# Substitutions in a minibinder against a DnaK suppressor-like protein

The target was the DnaK suppressor protein (partial length)-like sequence from Desulfuromonas.

Target sequence: MNKSQRQRIKRRIEAQLTCFERQARQGQLSRGDLLRSFRLRSALARVDSESFGRCLRCEQPLNFDLLQNHPERMICGECLNRS

Starting binder: FRFSARKLSPRIRRILENFVDYFRLLVELNPSQRRLIRFYARQALRELARELGFDEEEFSELFRRLIQ

Structure prediction before any mutation:
């Protein structure tokens, strides 16, 4: 995954977290959004690494479209099924 | 496999620190929801530990100690 792709994912994460922060200020952040916000925070901490977007088990690239929607994903479907 | 805070890689330490910072932000915004926020922070952390192959309870407990 190249720097441009990681930056696009990073911007998407930041936008969603900004939205969640606004909801929290209004006392309206749902329980499901709480869990997702922590998942996104974890992804944000990793997105600038060149290793971002590679499966931790087999090192195969994760799908870019998958990461746009689920940037917290670190294990590919095949490796996940094996564990 | 044993895992402790002093042996965390810099990348993993940064993730944990980001969780703590975000937890504190959310609690500052909604102090009455501290327990709920903590519960979901720990849940997300357990998911992360599972994927990374770390002890879920050890990692979650480290987080809990850091936010006390």
């Amino acid at each position: 995954m190249n720097k441009s792709q990681r930056q696009r994912i990073k911007r998407r994460i930041e936008a969603q977290l900004t939205c969640f922060e606004r909801q929290a200020r209004q006392g309206q952040l749902s329980r499901g959004d709480l869990l997702r916000s922590f998942r996104l925070r974890s992804a944000l901490a990793r997105v600038d690494s060149e290793s971002f977007g590679r499966c931790l088990r087999c090192e195969q690239p994760l799908n870019f479209d998958l990461l746009q929607n689920h940037p917290e994903r670190m294990i590919c479907g095949e490796c996940l099924n094996r564990s | 496999f044993r895992f402790s805070a002093r042996k965390l890689s810099p990348r993993i330490r940064r993730i944990l620190e980001n969780f703590v910072d975000y937890f504190r932000l959310l609690v500052e915004l909604n102090p009455s929801q501290r327990r709920l926020i903590r519960f979901y922070a720990r849940q997300a952390l357990r998911e992360l530990a599972r994927e990374l192959g770390f002890d879920e309870e050890e990692f979650s407990e480290l987080f809990r100690r850091l936010i006390q």

All structures and binding outcomes came from computational predictions of the complex, and none was measured.

## Trial 1: Y22V and L52W

Together, Y22V and L52W were computed to be strongly unfavorable against the starting design, which remained the current lead. In binder helix 2, Tyr22 had hydrogen-bonded to target Ser37 and lain against Phe38 and Arg41, while Leu52 in helix 3 had met target Met74. The variant could not be placed reliably, leaving both the lost ring and the added bulk as possible causes.

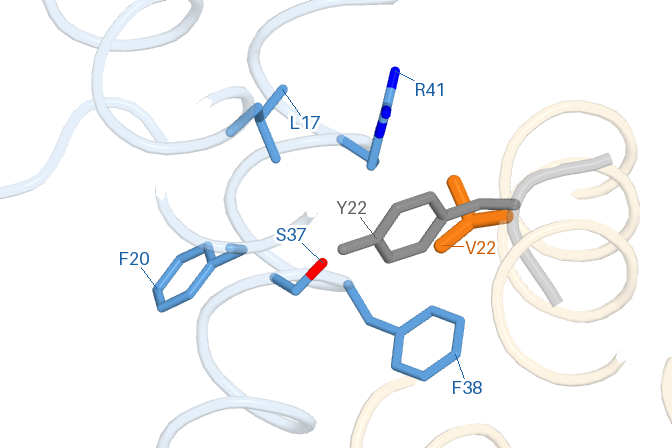
Y22V is shown with the old side chain gray, the new one orange, and target residues including Ser37, Phe38 and Arg41 blue. Dashes in these pictures mark polar contacts in a single prediction; only those that persist from model to model count as bonds in the text.

## Trial 2: F23R and E47N

The F23R and E47N variant was expected to be a much weaker binder and was discarded. Binder Phe23 had contacted target Phe38, and binder Glu47 had formed a salt bridge with target Arg39. No dependable complex emerged, perhaps because a charge had entered a hydrophobic contact while an ion pair was removed.

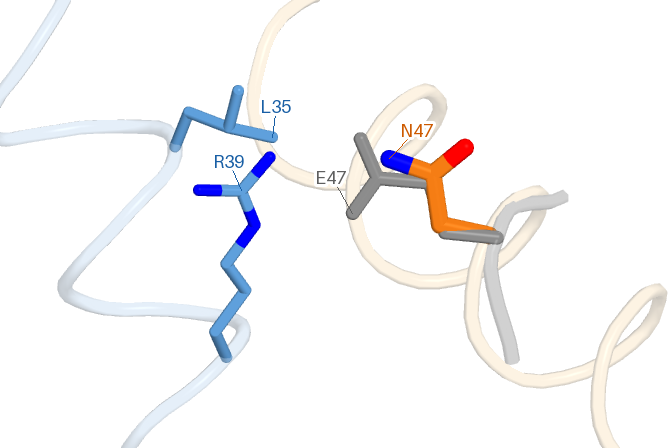
E47N is overlaid on the earlier design's pose, beside target Leu35 and Arg39.

## Trial 3: F19M and R50E

F19M with R50E was computed to be roughly neutral and was not adopted. Binder Phe19 had rested against target Phe38 and Ser42, whereas methionine only grazed Phe38. Binder position 50 brushed target Arg57 with either charge. Neither original side chain appeared essential, although a new contact between binder Asn18 and target Arg41 may have offset a loss.

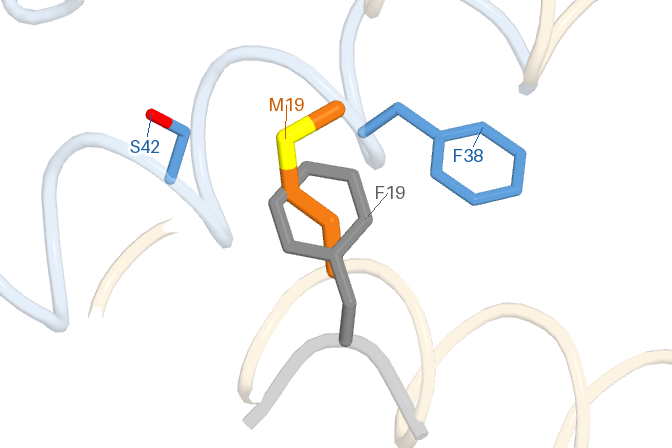
F19M is shown with target Phe38 and Ser42.

## Trial 4: I37L and L48H

With I37L and L48H, the design was expected to be a weaker binder, and the current lead stood. In binder helix 3, Leu37 retained target Leu34 but lost Phe38, while His48 retained target Met74 and added Arg39. Several other contacts shifted. Poorer coverage of Phe38, or a polar ring at a hydrophobic position, could have contributed.

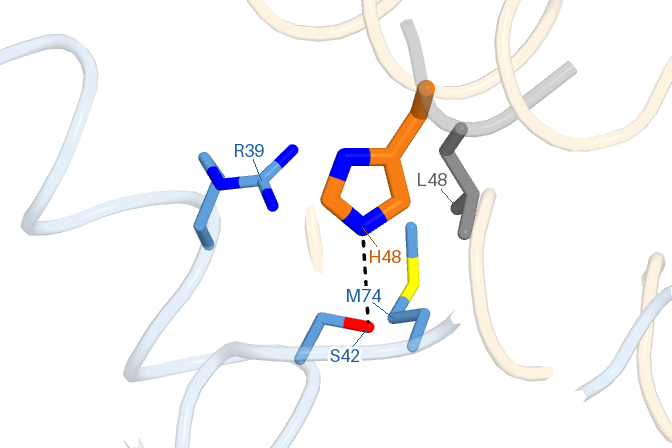
L48H appears beside target Arg39, Ser42 and Met74.

## Trial 5: I15A and F23Y

The pairing of I15A and F23Y was computed to be highly unfavorable and was dropped. Binder Ile15 had leaned on target Arg46, but alanine had no consistent partner. Binder Tyr23 still met target Phe38, while binder Glu51 lost target Met74 and Ile75. The cost may have come from a gap at position 15 or from a hydroxyl in nonpolar surroundings at position 23.

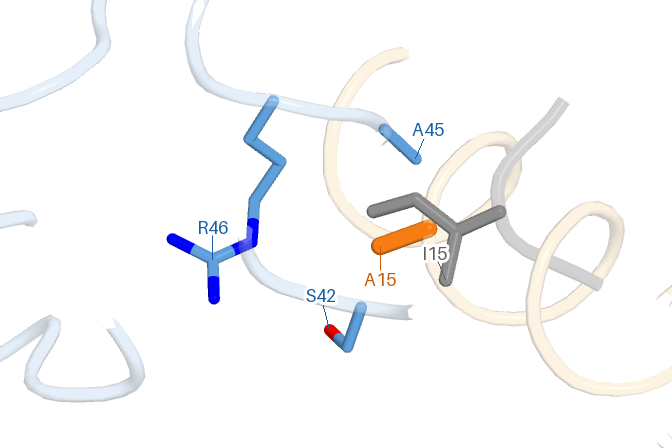
I15A is drawn with target Ser42, Ala45 and Arg46.

## Trial 6: Y22F and A41N

Y22F and A41N gave a design expected to be a far weaker binder, so neither was kept. Binder Phe22 lost the hydrogen bond to target Ser37 but preserved the ring's packing and added Leu17. Binder Asn41 met target Phe38 as alanine had, while binder Phe23 lost that contact. A larger, polar residue at position 41 plausibly disturbed the hydrophobic cluster, though its effect was not isolated.

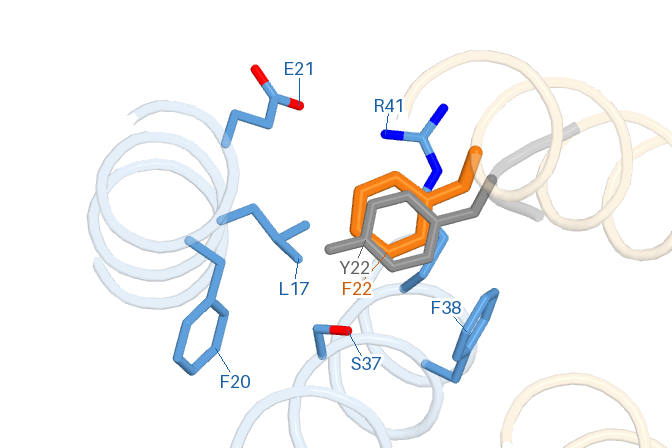
Y22F is shown among target Leu17, Ser37, Phe38 and Arg41.

## Trial 7: N18E and L29A

Introducing N18E and L29A was computed to be very unfavorable, leaving the current lead in place. In binder helix 2, Asn18 had contacted target Ala45, and Leu29 had contacted target Arg25. Without a trustworthy binding arrangement for the variant, the contacts could not explain the result.

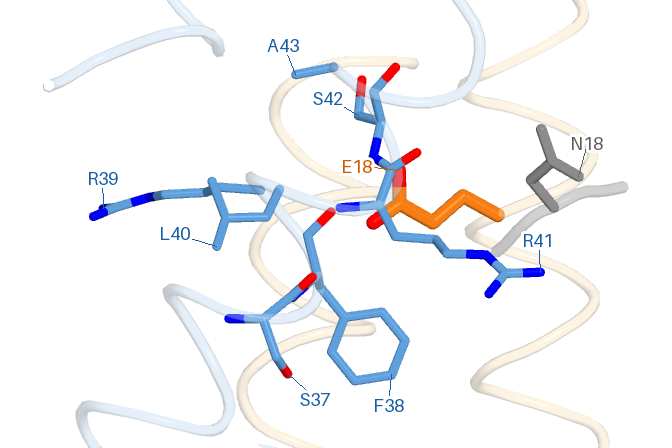
N18E is superimposed on the earlier design's pose, near target Phe38, Arg41 and Ser42.

## Trial 8: F19I and Y40W

The design carrying F19I and Y40W was expected to be a weaker binder and was set aside. Binder Ile19 retained target Phe38 and Ser42, and binder Trp40 retained target Arg31, Leu34 and Leu35. Only the contact between binder Leu52 and target Met74 disappeared, which gave little explanation for the decline.

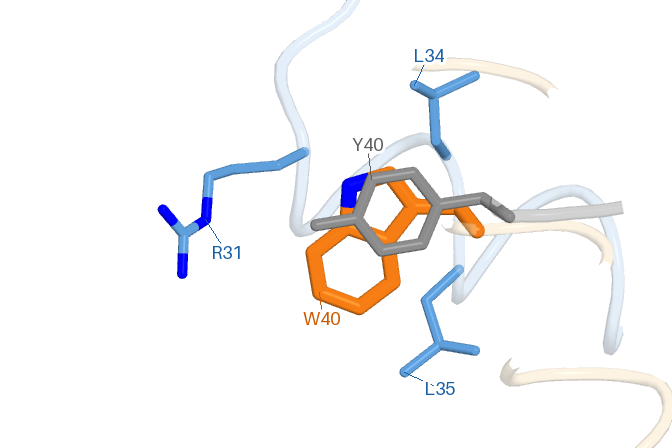
Y40W appears with target Arg31, Leu34 and Leu35.

## Trial 9: L26A and L36V

L26A plus L36V was computed to be unfavorable and was not retained. Binder Ala26 no longer reached target Phe38, and binder Val36 only skimmed target Arg31 and Leu34, where leucine had sat against Arg31. Binder Leu48 also lost target Met74. The shorter side chains probably buried less hydrophobic surface.

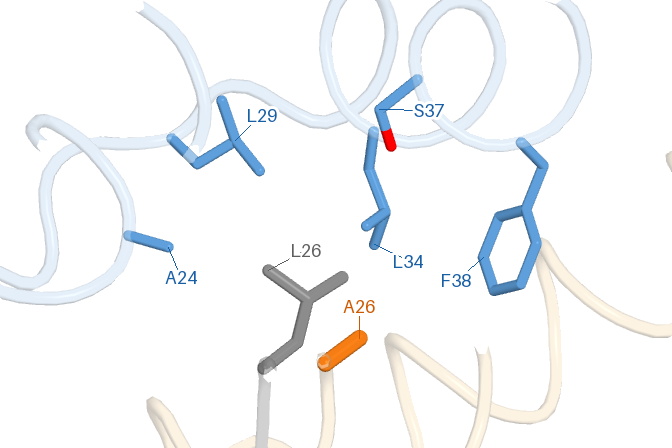
L26A is shown near target Leu34, Ser37 and Phe38.

## Trial 10: Y22L and L29N

After Y22L and L29N, the design was expected to be a weaker binder, and the current lead was kept. Binder Leu22 still touched target Ser37 and Phe38 but lacked the hydrogen bond and the Arg41 contact. Binder Asn29 kept target Arg25 and added Ala24. Leucine may have been an incomplete replacement for the broad aromatic ring.

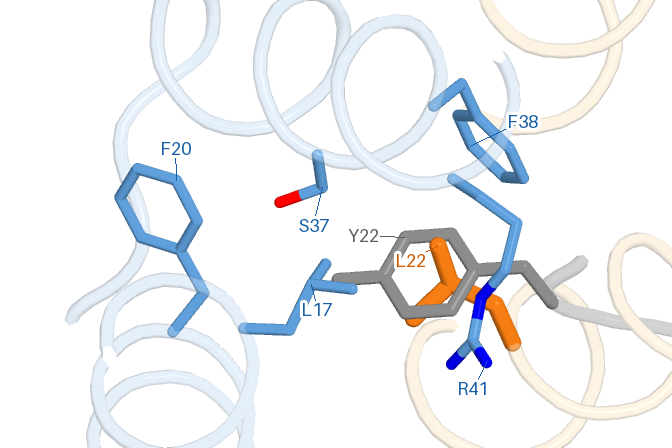
Y22L is drawn beside target Ser37, Phe38 and Arg41.

## Trial 11: R50K and E51R

R50K and E51R were jointly computed to be unfavorable and were discarded. Binder Lys50 gave up a marginal contact with target Arg57. Binder Glu51 had lain against target Met74 and Ile75, whereas Arg51 only brushed them and Leu56. The long, positive side chain seemed a poor fit for this nonpolar loop surface.

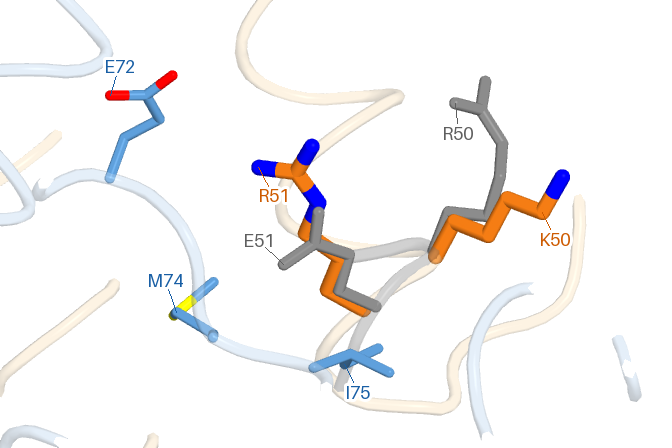
E51R and R50K are shown with target Glu72, Met74 and Ile75.

## Trial 12: Y22R and E47K

Combining Y22R with E47K was expected to yield a much weaker binder, and neither was adopted. Binder Arg22 kept the hydrogen bond to target Ser37, adding another to the Leu17 backbone and a salt bridge with Glu21. However, binder Lys47 put a positive charge beside target Arg39, formerly a salt-bridge partner. Repulsion there, or the cost of burying arginine, may have outweighed the new bonds.

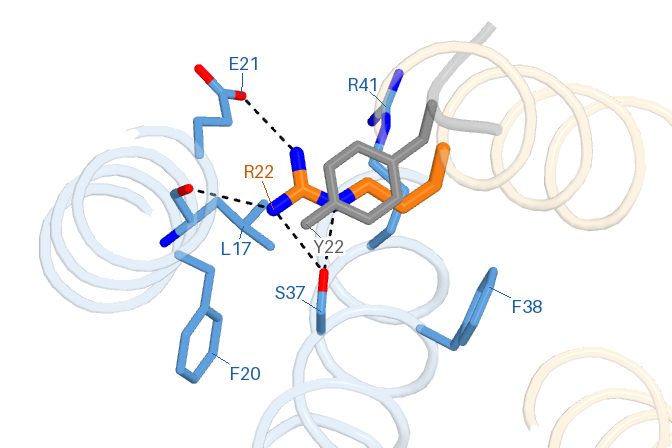
Y22R appears among target Leu17, Glu21, Ser37 and Phe38.

## Trial 13: N30L and L36E

N30L with L36E was computed to be favorable, and this variant became the current lead. In the binder loop, Leu30 exchanged asparagine's hydrogen bond to the target Ala24 backbone for packing against target Ala24, Gln28 and Leu29. Binder Gln33 also met target Gln28 and hydrogen-bonded to the target Leu29 backbone. Binder Glu36 only grazed target Arg31 and Leu34, so the better-seated loop was a plausible but unproven explanation.

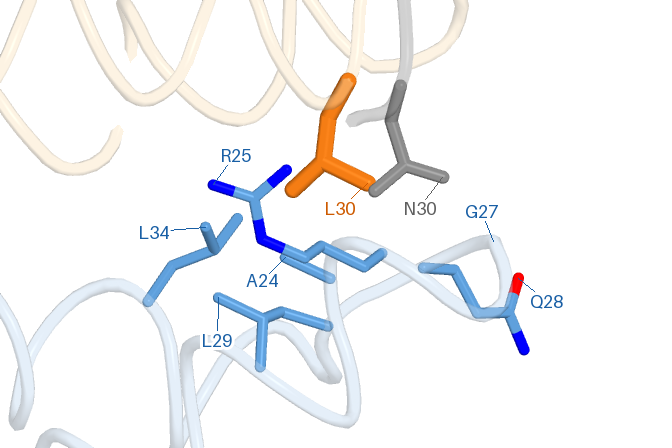
N30L is shown with target Ala24, Gly27, Gln28 and Leu29.

## Trial 14: Y22I and R50M

The Y22I and R50M variant was expected to be a far weaker binder and was dropped. In the current lead, binder Tyr22 engaged target Ser37, Phe38 and Arg41, and binder Arg50 made a backbone hydrogen bond to target Arg57. As in the trial with Y22V, no reliable complex was obtained, suggesting that β-branched side chains suited position 22 poorly.

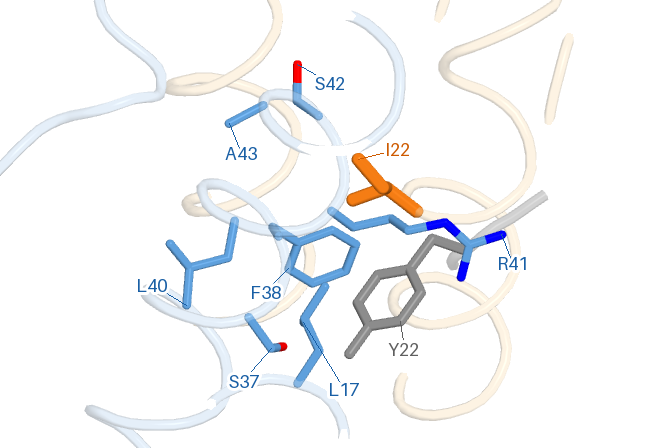
Y22I is laid over the earlier design's pose, beside target Ser37, Phe38 and Arg41.

## Trial 15: R11E and E36V

With R11E and E36V, the design was expected to be a stronger binder, and both were carried forward. In binder helix 2, Glu11 kept the hydrogen bond to target Ser51 and gained a salt bridge with Arg46. Binder Val36 restored packing against target Arg31, although the binder loop lost some contacts. Better charge matching and renewed packing could each have helped.

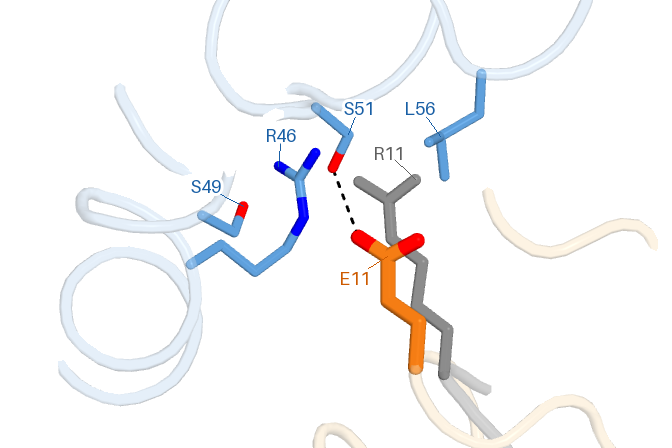
R11E is drawn with target Arg46, Ser49 and Ser51.

## Trial 16: F39E and E51N

F39E and E51N were computed to be favorable together and entered the current lead. Binder position 39 had no persistent target partner before or after. Binder Asn51 stayed against target Met74 and Ile75, lost Arg73 and a hydrogen bond to the Met74 backbone, and gained a backbone hydrogen bond to Arg57. Binder Gln43 newly reached target Leu35. The shorter, neutral residue at position 51 may have let helix 3 settle more closely.

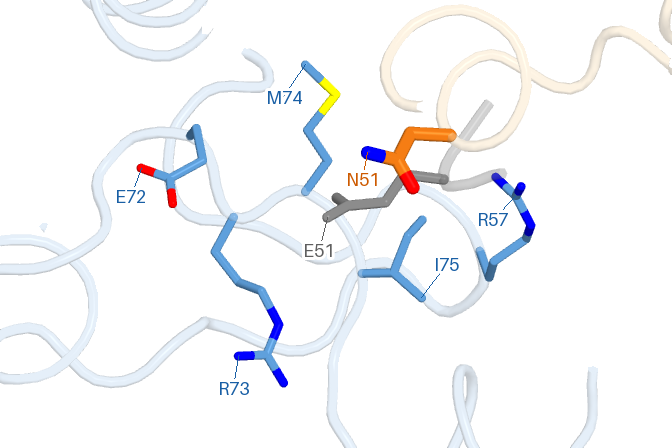
E51N appears beside target Arg57, Arg73, Met74 and Ile75.

## Trial 17: N18S and Y22F

N18S and Y22F left expected binding about the same, and the current lead was retained. Binder Ser18 still hydrogen-bonded to target Arg41 but lost asparagine's bond to that residue's backbone and its packing with Arg41 and Ala45. Binder Phe22 preserved the ring contacts without the hydrogen bond to target Ser37. The hydroxyl therefore seemed dispensable, making A41N the likelier cause of the decline in trial 6.

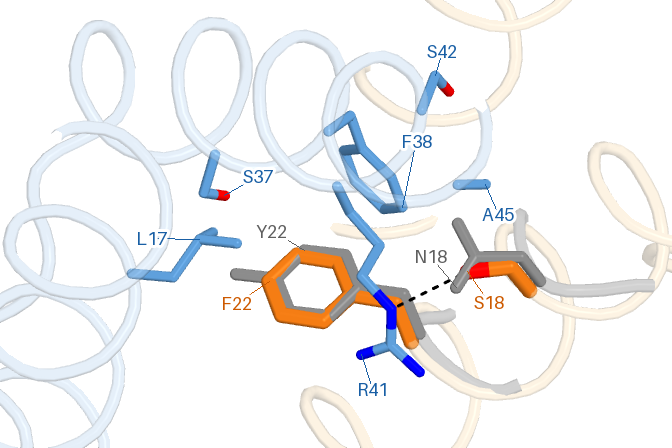
Y22F and N18S are shown with target Ser37, Phe38, Arg41 and Ala45.

## Trial 18: A44V and N51H

The combination of A44V and N51H was computed to be strongly unfavorable and was discarded. Binder Val44 kept target Phe38 and added Arg39, and binder His51 kept target Met74 and Ile75. However, binder positions 50 and 51 lost their backbone hydrogen bonds to target Arg57. Extra bulk at either substituted site may have displaced helix 3.

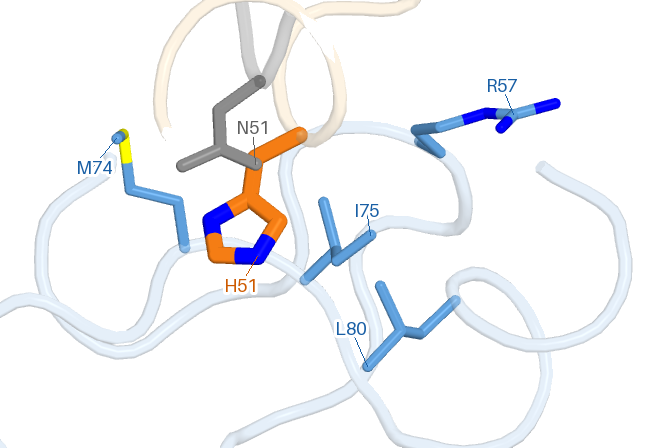
N51H is drawn near target Arg57, Met74 and Ile75.

## Trial 19: L30N and Q33G

L30N and Q33G produced a design expected to be a much weaker binder, and neither was kept. Binder Asn30 only skimmed target Ala24 and Gly27, where leucine had packed, and binder Gly33 had no lasting contact. The backbone hydrogen bonds to target Arg57 also vanished. A less hydrophobic, more flexible loop may have loosened the wider interface.

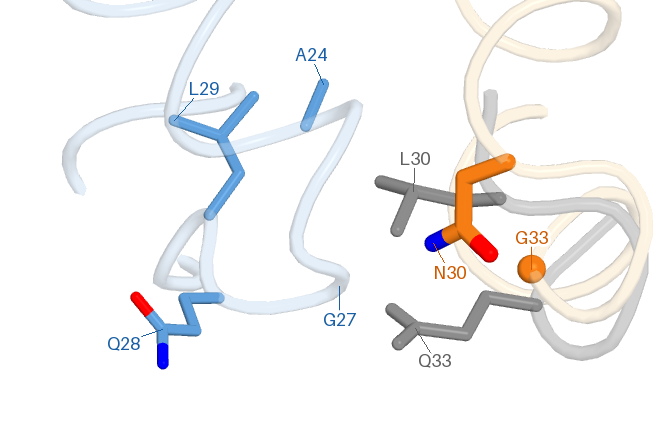
L30N and Q33G appear with target Ala24, Gly27, Gln28 and Leu29.

## Final design: R11E, N30L, L36V, F39E and E51N

The best design came from trial 16 and was expected to be a far stronger binder than the starting design, with a confidently predicted interface.

Final binder: FRFSARKLSPEIRRILENFVDYFRLLVELLPSQRRVIREYARQALRELARNLGFDEEEFSELFRRLIQ

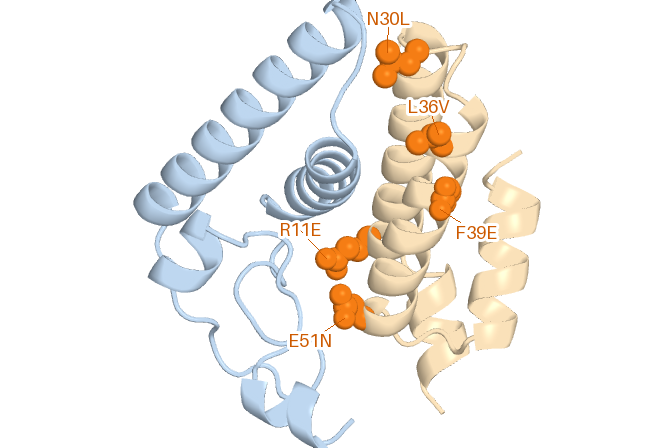
The final complex is shown with the target pale blue, the binder pale orange, and side chains differing from the start as orange spheres.

## What the predictions favored

The predictions favored a hydrophobic enclosure of target Phe38, built from binder Phe19, Tyr22, Phe23, Leu26, Ile37, Ala41 and Ala44. Because substitutions came in pairs, individual preferences remained inferences. Position 22 did best with an aromatic ring, positions 41 and 44 with alanine, and position 19 tolerated methionine.

Around this core, the models favored nonpolar packing from binder Ile15, Leu29, Leu30 and Leu48, and a compact, neutral Asn51 beside target Met74 and Ile75. Glutamate suited binder position 47, opposite target Arg39. It also suited position 11, although the final model showed hydrogen bonds to target Ser49 and Ser51 without the Arg46 salt bridge.

The predictions argued against non-aromatic residues at binder position 22, polar groups at 23 or 41, truncation at 15, 26 or 29, added bulk at 44 or 51, positive charge at 47, and a more polar, flexible loop at 30 and 33.